# Designing a minibinder against YigB

A glutamate stands out from one helix of the target, the gammaproteobacterial flavin mononucleotide phosphatase YigB, and meets both a histidine and an arginine of the 74-residue starting binder. Every structure here, like every gain, loss or tie, is computed rather than measured.

Target sequence: MKKLVAFDLDNTLWDVDPVIVRAEYAMESWFTERFPGFMSLFTASNRLGIRNALIAQTPSLAFDITSLRCETYKQALKQFGLSSEESAVVAESAMTVFSEWRQKVDLYPHVKNVLEVLRQDYQLVAISNGNADVYHPYIGLASYFDFAIRADQIGAAKPDPILFETALKKAEVDYTQMVHIGDHPVDDVSGAAAAGVKAIWFNRHGARRWDESWGVRADAEVHSLLELPDVIRSLLQ

Starting binder: SSLSPKARKIVETLEEMFAQNRKPYDPDFDDSKVIRLEEAIKALTPEEREKLKAEIAKKPNPMMRFFFHLLLRA

Backbone model:
Amino acid sequence: MKKLVAFDLDNTLWDVDPVIVRAEYAMESWFTERFPGFMSLFTASNRLGIRNALIAQTPSLAFDITSLRCETYKQALKQFGLSSEESAVVAESAMTVFSEWRQKVDLYPHVKNVLEVLRQDYQLVAISNGNADVYHPYIGLASYFDFAIRADQIGAAKPDPILFETALKKAEVDYTQMVHIGDHPVDDVSGAAAAGVKAIWFNRHGARRWDESWGVRADAEVHSLLELPDVIRSLLQ
Amino acid sequence: SSLSPKARKIVETLEEMFAQNRKPYDPDFDDSKVIRLEEAIKALTPEEREKLKAEIAKKPNPMMRFFFHLLLRA
């Protein structure tokens, strides 16, 4: 079997914050048009209070951010005065809007070129804690990835080793034949290390300094995605 | 800056909250601080609020700017 190269998505292949902000504004417009006054109820503190109560009742929702967002809308819509049935229908419609906008990413430079080079010699997997769909046409990466592992589909999130172990099983490779690339020093680097998997810390532009409190250092650190083909070859010899 | 002491404190608090790429929905995010920010913004005069909006619009972090937008709604 070809060796496996795994990628984090958010903040590894694109900046996530602008994407989420645009999706949030699209949701705000959708609610404002259809439910006058709802967004005045749906304050920062009310959203956070509802979200925290849901996680306290059902801790697994912390690893299923899609369901958590939908349930937060449902509870807020019930507070606004909709029935349980109406709230569920409206929340699902709102989630469809958010999900479409959430996929409208701005890829970092060189992403497609680097993935094209890597796909010649490796299996490629996306391993993410977020709700980006790497196969979505708006992301434009479907032809590069052999499969994807999402926390909201597994019921656990990085740094839990289960996501990496699931990837090893599906790719039919052992832990010595896999490397994970991500920007998050705990979720990606320490998480991969906990599964015995090699990690490359993507420290974009070298903007951060490694903090020993984050745990086990990555096997390599890169500042540009262009470095990956050579670093991966070295690590997976 | 022409920000009042109250408005300046709001900016400083937001900058601290979003330091080191923190997210408003991290599990450790203190919702009592969010309530205090909403109350502090409500206590501003309309003129003070407009100056605060202009200052926040200059900040580079889009998530912080969006979070401020949510605080204004309260």

Each variant mutates the template, meaning the best binder so far.

## Helix 4 and the binding loop

Does lysine in place of His69 raise, lower or preserve binding?

Prediction: It lowers it sharply. His69, in the binder's helix 4, lies against target Tyr25 and hydrogen-bonds to target Glu28. Lysine yields no reliable pose despite complementing the glutamate's charge, so the ring's shape may matter.

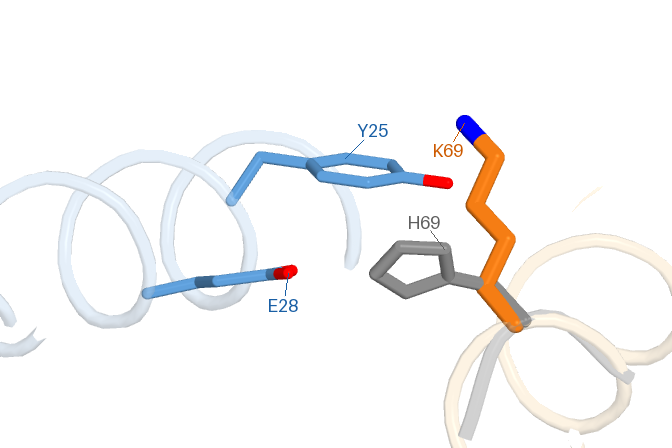
Lysine (orange) in place of His69 (gray), overlaid on the template's pose, with target Tyr25 and Glu28 (blue). These views use one predicted model apiece and draw its polar contacts as dashes; the text counts only contacts that most of the models share.

Does tyrosine in place of Pro27 make the binder less effective?

Prediction: No, more effective, and this variant becomes the template. The loop proline had no steady contact, and tyrosine only grazes target Leu48 and Arg51. The loop may settle differently: binder Lys23 gains a salt bridge to target Asp187, while binder Pro24 and Tyr25 reach target Val16 and Ile65, respectively.

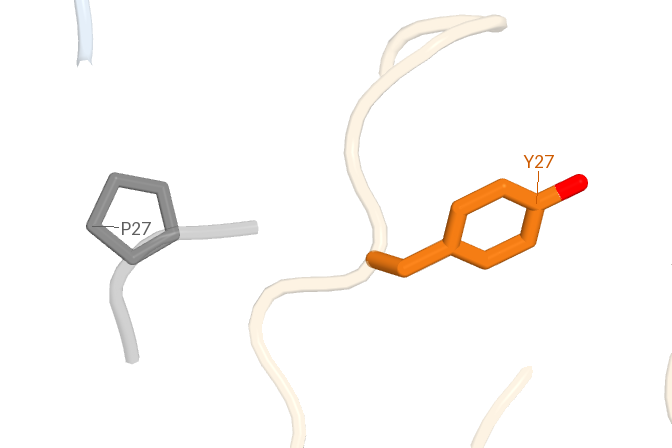
Tyrosine in place of Pro27, with the old binder overlaid on the new pose.

What's the verdict on isoleucine in place of Phe66?

Prediction: Unfavourable, with far weaker binding. Phe66 spans Val21, Glu24 and Tyr25 on a target helix. No dependable pose remains, perhaps because shorter, branched isoleucine cannot cover that surface.

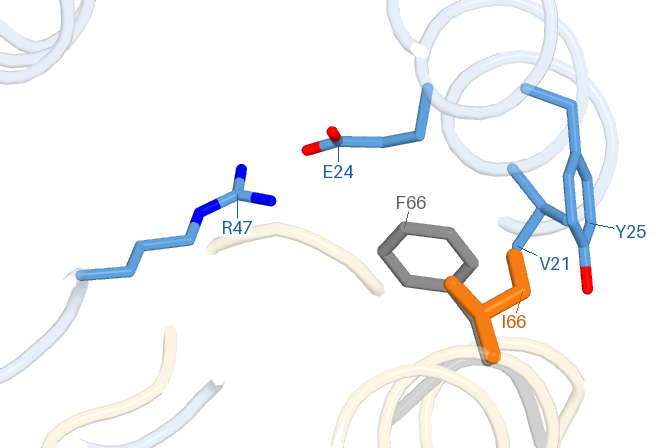
Isoleucine in place of Phe66, overlaid on the template's pose near target Val21, Glu24 and Tyr25.

Is binding raised, lowered or preserved by phenylalanine in place of Tyr25, glutamate in place of Asp30 and isoleucine in place of Phe66?

Prediction: Greatly lowered, with no convincing pose. Binder Tyr25 loses the hydroxyl that can hydrogen-bond to target Asp10 and Arg102, while binder Asp30 had no steady partner. Isoleucine at 66 is damaging alone, so the other mutations cannot be judged.

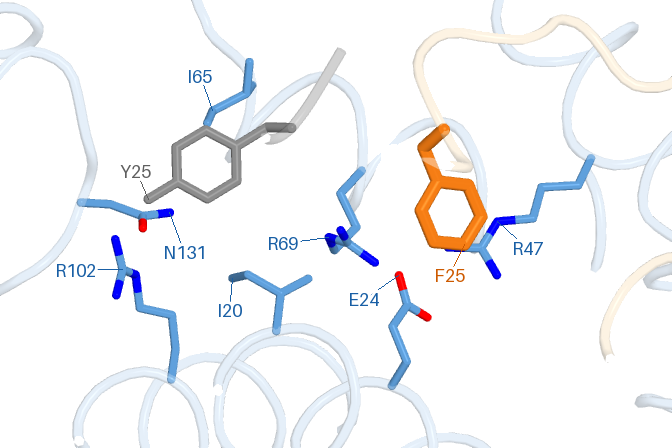
Phenylalanine in place of Tyr25, overlaid on the template's pose near target Ile65, Arg69 and Arg102.

Does glutamine in place of Met63 weaken the binder?

Prediction: No, it binds better and becomes the template. Methionine in helix 4 touched target Asp17 and Ile20; glutamine keeps only Asp17, a plausible neighbour for a polar amide. Binder Asp28 also gains a salt bridge to target Arg51, although binder Lys23 loses its own, so the benefit may be partly indirect.

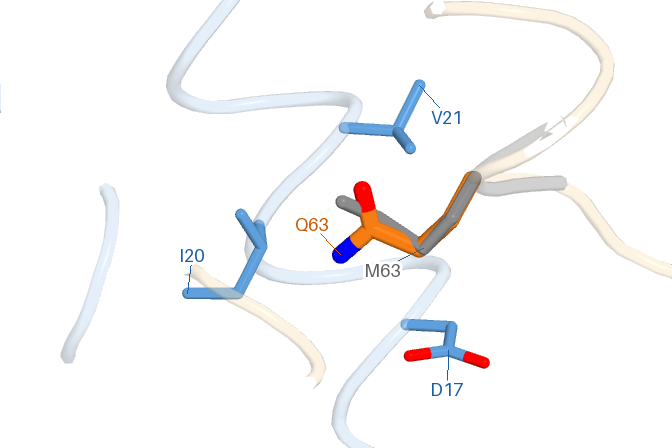
Glutamine in place of Met63, with target Asp17, Ile20 and Val21.

What's the verdict on asparagine in place of Pro62, leucine in place of Phe66 and methionine in place of His69?

Prediction: Very unfavourable, leaving no trustworthy pose. Pro62 rested on target Asp17 and Pro18, and the two rings covered the target helix from Val21 to Glu28. Losing the rings probably hurts, but no mutation is isolated.

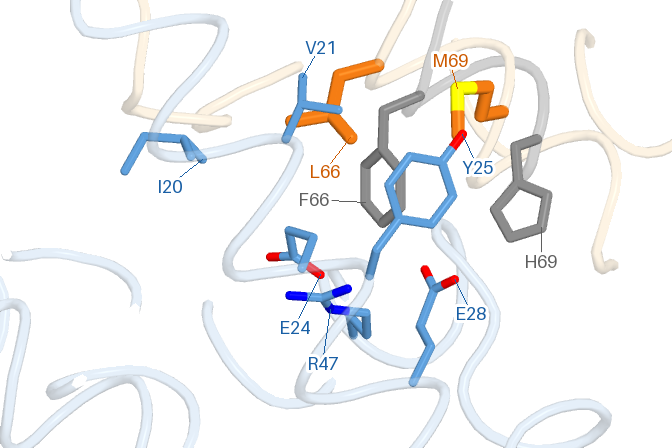
Leucine in place of Phe66 and methionine in place of His69, with target Val21, Tyr25 and Glu28.

Does aspartate in place of Tyr25 raise, lower or preserve binding?

Prediction: It lowers it severely. This loop tyrosine hydrogen-bonds to target Asp10 and lies against target Ile20 and Ile65. Aspartate gives no settled pose, probably because it is too short and brings negative charge toward Asp10.

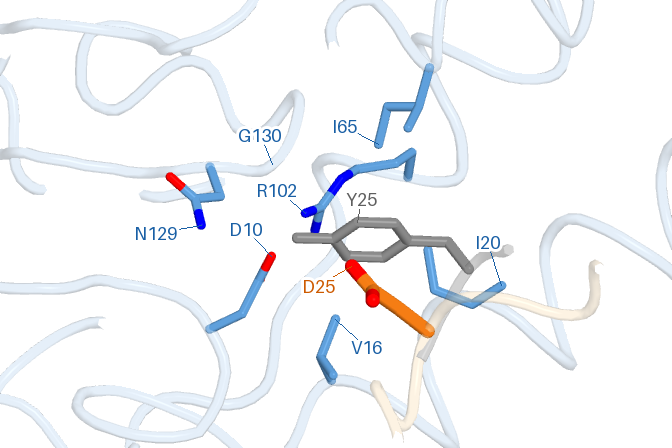
Aspartate in place of Tyr25, overlaid on the template's pose near target Asp10, Ile20 and Ile65.

## Around target Leu48

Does leucine in place of Asp31 render the binder less effective?

Prediction: No, about equally effective, and the template stays. This helix 2 position keeps target Leu48 and trades target Gly49 for Ser45. Binder Val34 also reaches Leu48, but binder Phe29 loses a backbone hydrogen bond to target Asn52, so the changes may cancel.

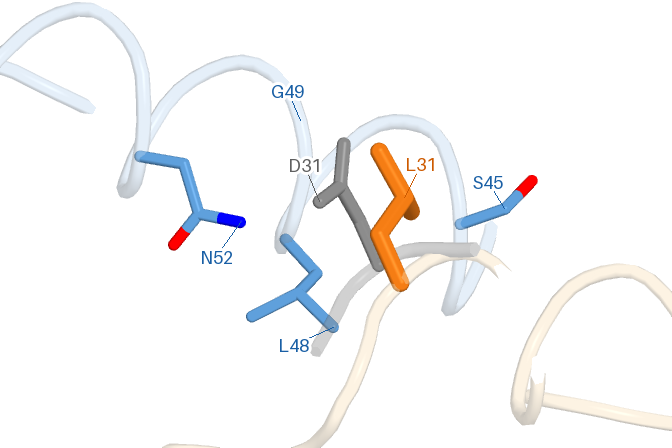
Leucine in place of Asp31, with target Ser45, Leu48, Gly49 and Asn52.

How does proline in place of Phe29 fare?

Prediction: Unfavourably, with much weaker binding. The loop's Phe29 leans on target Leu48 and makes that backbone bond to Asn52. Proline removes the aromatic ring and the amide hydrogen and restricts the backbone, any of which could explain why no reliable pose emerges.

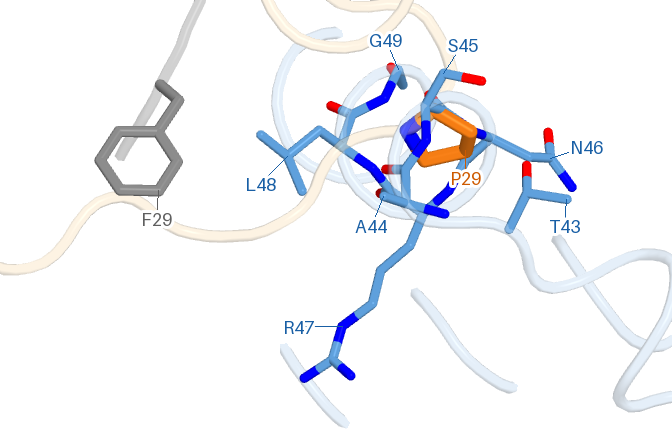
Proline in place of Phe29, overlaid on the template's pose near target Ser45, Arg47 and Leu48.

Do tyrosine in place of Asn21, asparagine in place of Lys23 and leucine in place of Asp31 together raise, lower or preserve binding?

Prediction: They raise it, and all three enter the template. Loop position 21, previously unengaged, now meets target His184, Pro185 and Arg208. Position 23 has no steady partner before or after, and Leu31 again touches target Ser45 and Leu48. The new aromatic contact is a tempting explanation, but this variant cannot assign credit.

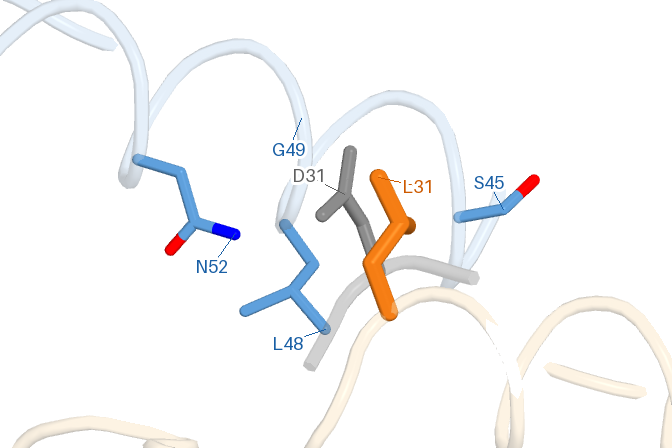
Leucine in place of Asp31, beside target Ser45 and Leu48.

## From target Arg208 across to Glu28

Does restoring asparagine in place of Tyr21 make the binder less effective?

Prediction: No, about equally effective; the template keeps tyrosine. Asparagine exchanges the ring's packing for a hydrogen bond to target Arg208. The ring therefore seems unnecessary for the preceding gain.

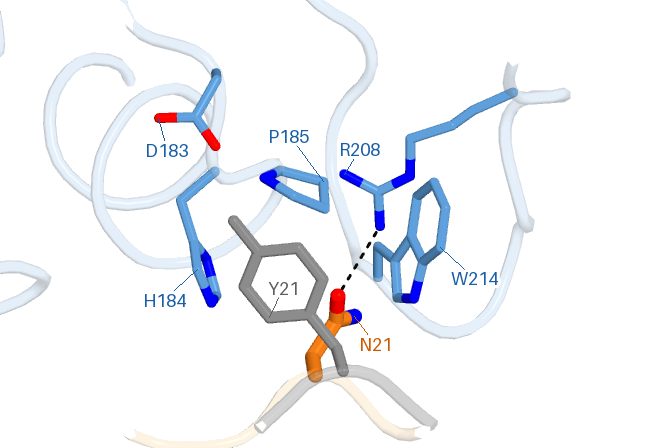
Asparagine in place of Tyr21, with target His184, Pro185 and Arg208.

What's the verdict on arginine in place of Pro62, tyrosine in place of His69 and threonine in place of Arg73?

Prediction: Unfavourable, with far weaker binding. Arg73 formed a salt bridge with target Glu28 and hydrogen bonds to the target backbone at Met39 and Phe42; threonine scarcely reaches this patch. Position 62 loses target Asp17, and position 69 loses target Tyr25 while still bonding to Glu28. All three may contribute.

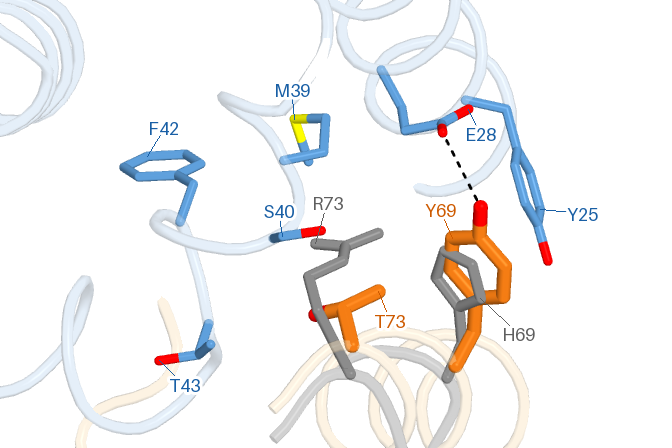
Threonine in place of Arg73 and tyrosine in place of His69, with target Tyr25, Glu28, Met39 and Phe42.

## Target Arg51 and the surrounding interface

Does leucine in place of Asp28 raise, lower or preserve binding?

Prediction: It lowers it. The loop aspartate forms a salt bridge with target Arg51, whereas leucine finds no lasting contact. The missing charge pair is the likely cost.

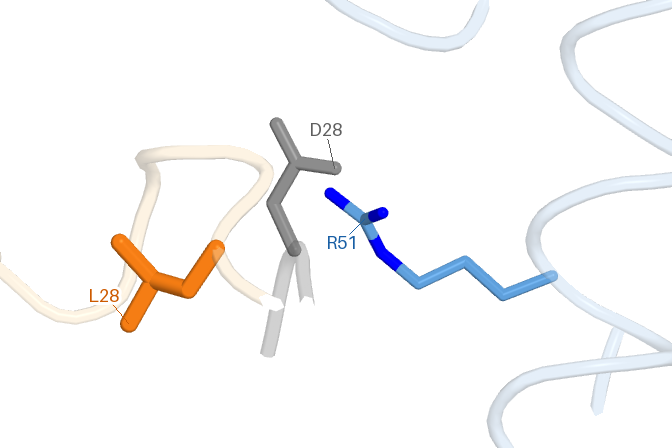
Leucine in place of Asp28, with target Arg51.

Is the binder less effective with proline in place of Asp26, threonine in place of Ile35 and tryptophan in place of Arg73?

Prediction: Yes, less effective. Proline gives up another salt bridge to target Arg51. Tryptophan hydrogen-bonds to target Glu28 but lacks arginine's charge and its bonds to the target backbone. Position 35 only brushes target Ser45 either way, and binder Tyr25 loses target Asp10. These effects cannot be separated.

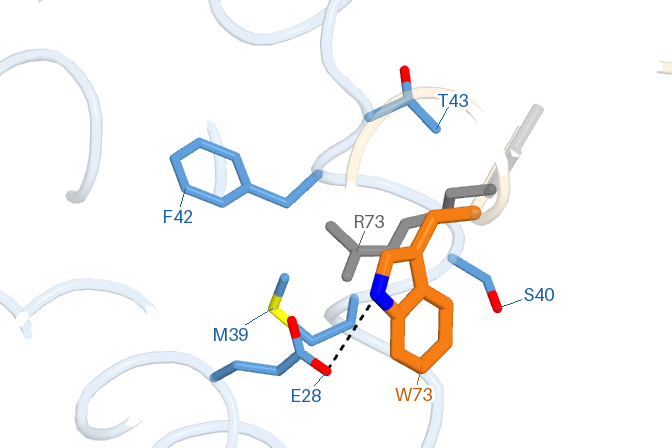
Tryptophan in place of Arg73, with target Glu28, Met39 and Phe42.

What's the verdict on glutamine in place of Tyr21?

Prediction: Neutral. Binding is essentially unchanged, and the template stays. Glutamine holds none of tyrosine's contacts with target His184, Pro185 and Arg208, again suggesting that they add little.

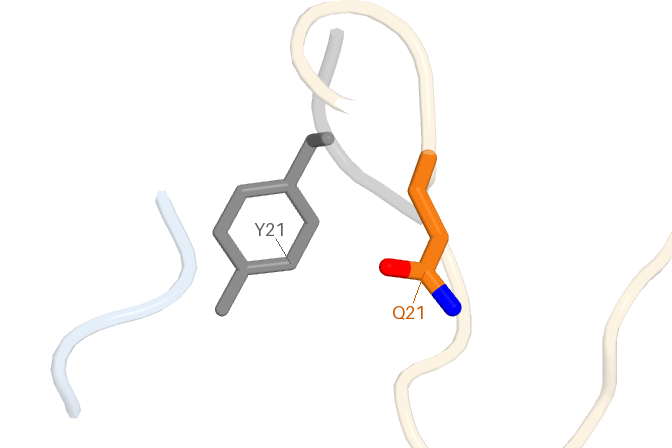
Glutamine in place of Tyr21, with the old binder overlaid on the new pose.

Is binding raised, lowered or preserved by tyrosine in place of Glu38?

Prediction: Greatly lowered. From helix 2, Glu38 hydrogen-bonds to the backbone of target Ala44 and Ser45 and to the serine's side chain. A carboxylate suits the exposed amides at the start of a helix. Bulky, neutral tyrosine presumably cannot cap them, and no credible pose results.

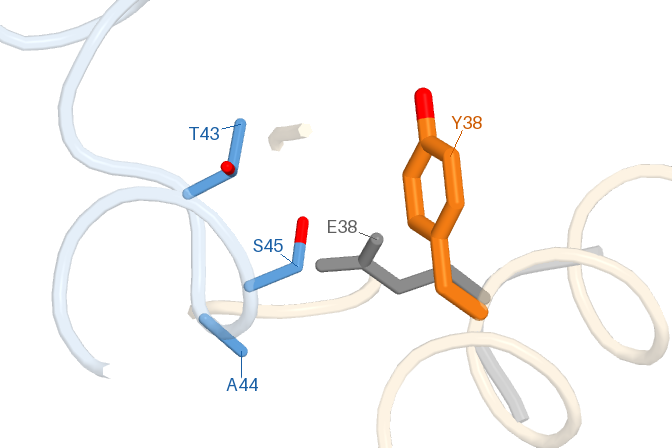
Tyrosine in place of Glu38, overlaid on the template's pose near target Thr43, Ala44 and Ser45.

## The whole interface

The best design carries tyrosine in place of Asn21, asparagine in place of Lys23, tyrosine in place of Pro27, leucine in place of Asp31 and glutamine in place of Met63. It is predicted to bind far better than the start, with a confidently modelled interface.

Final binder: SSLSPKARKIVETLEEMFAQYRNPYDYDFDLSKVIRLEEAIKALTPEEREKLKAEIAKKPNPQMRFFFHLLLRA

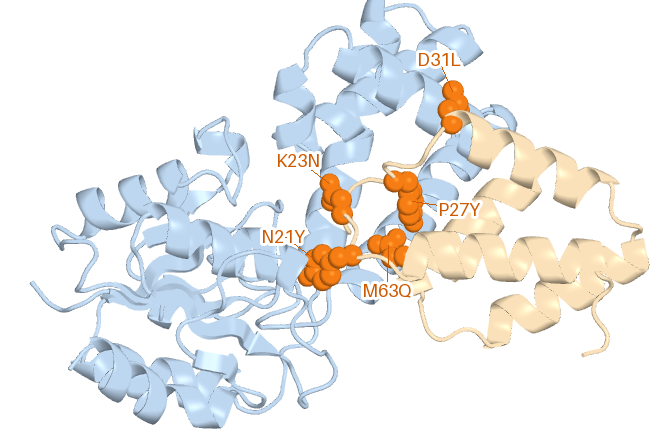
The final complex, with the target pale blue, the binder pale orange and the mutated side chains as orange spheres.

On helix 4, the predictions favour rings at binder Phe66 and His69 against the target helix, polar Gln63 beside target Asp17, and long, positive Arg73 beside target Glu28, although Arg73 is only mutated in combinations. On helix 2, they favour the Glu38 carboxylate at target Ala44 and Ser45.

In the binder's loop, they favour Tyr25 reaching target Asp10, tyrosine over proline at 27, and an acid at 28, probably also at 26, facing target Arg51. Binder positions 21 and 31 tolerate the alternatives tried. The models argue against aliphatic replacements at 66, lysine at 69, aspartate at 25, proline at 29, and trading the acids at 28 or 38 for bulky uncharged side chains.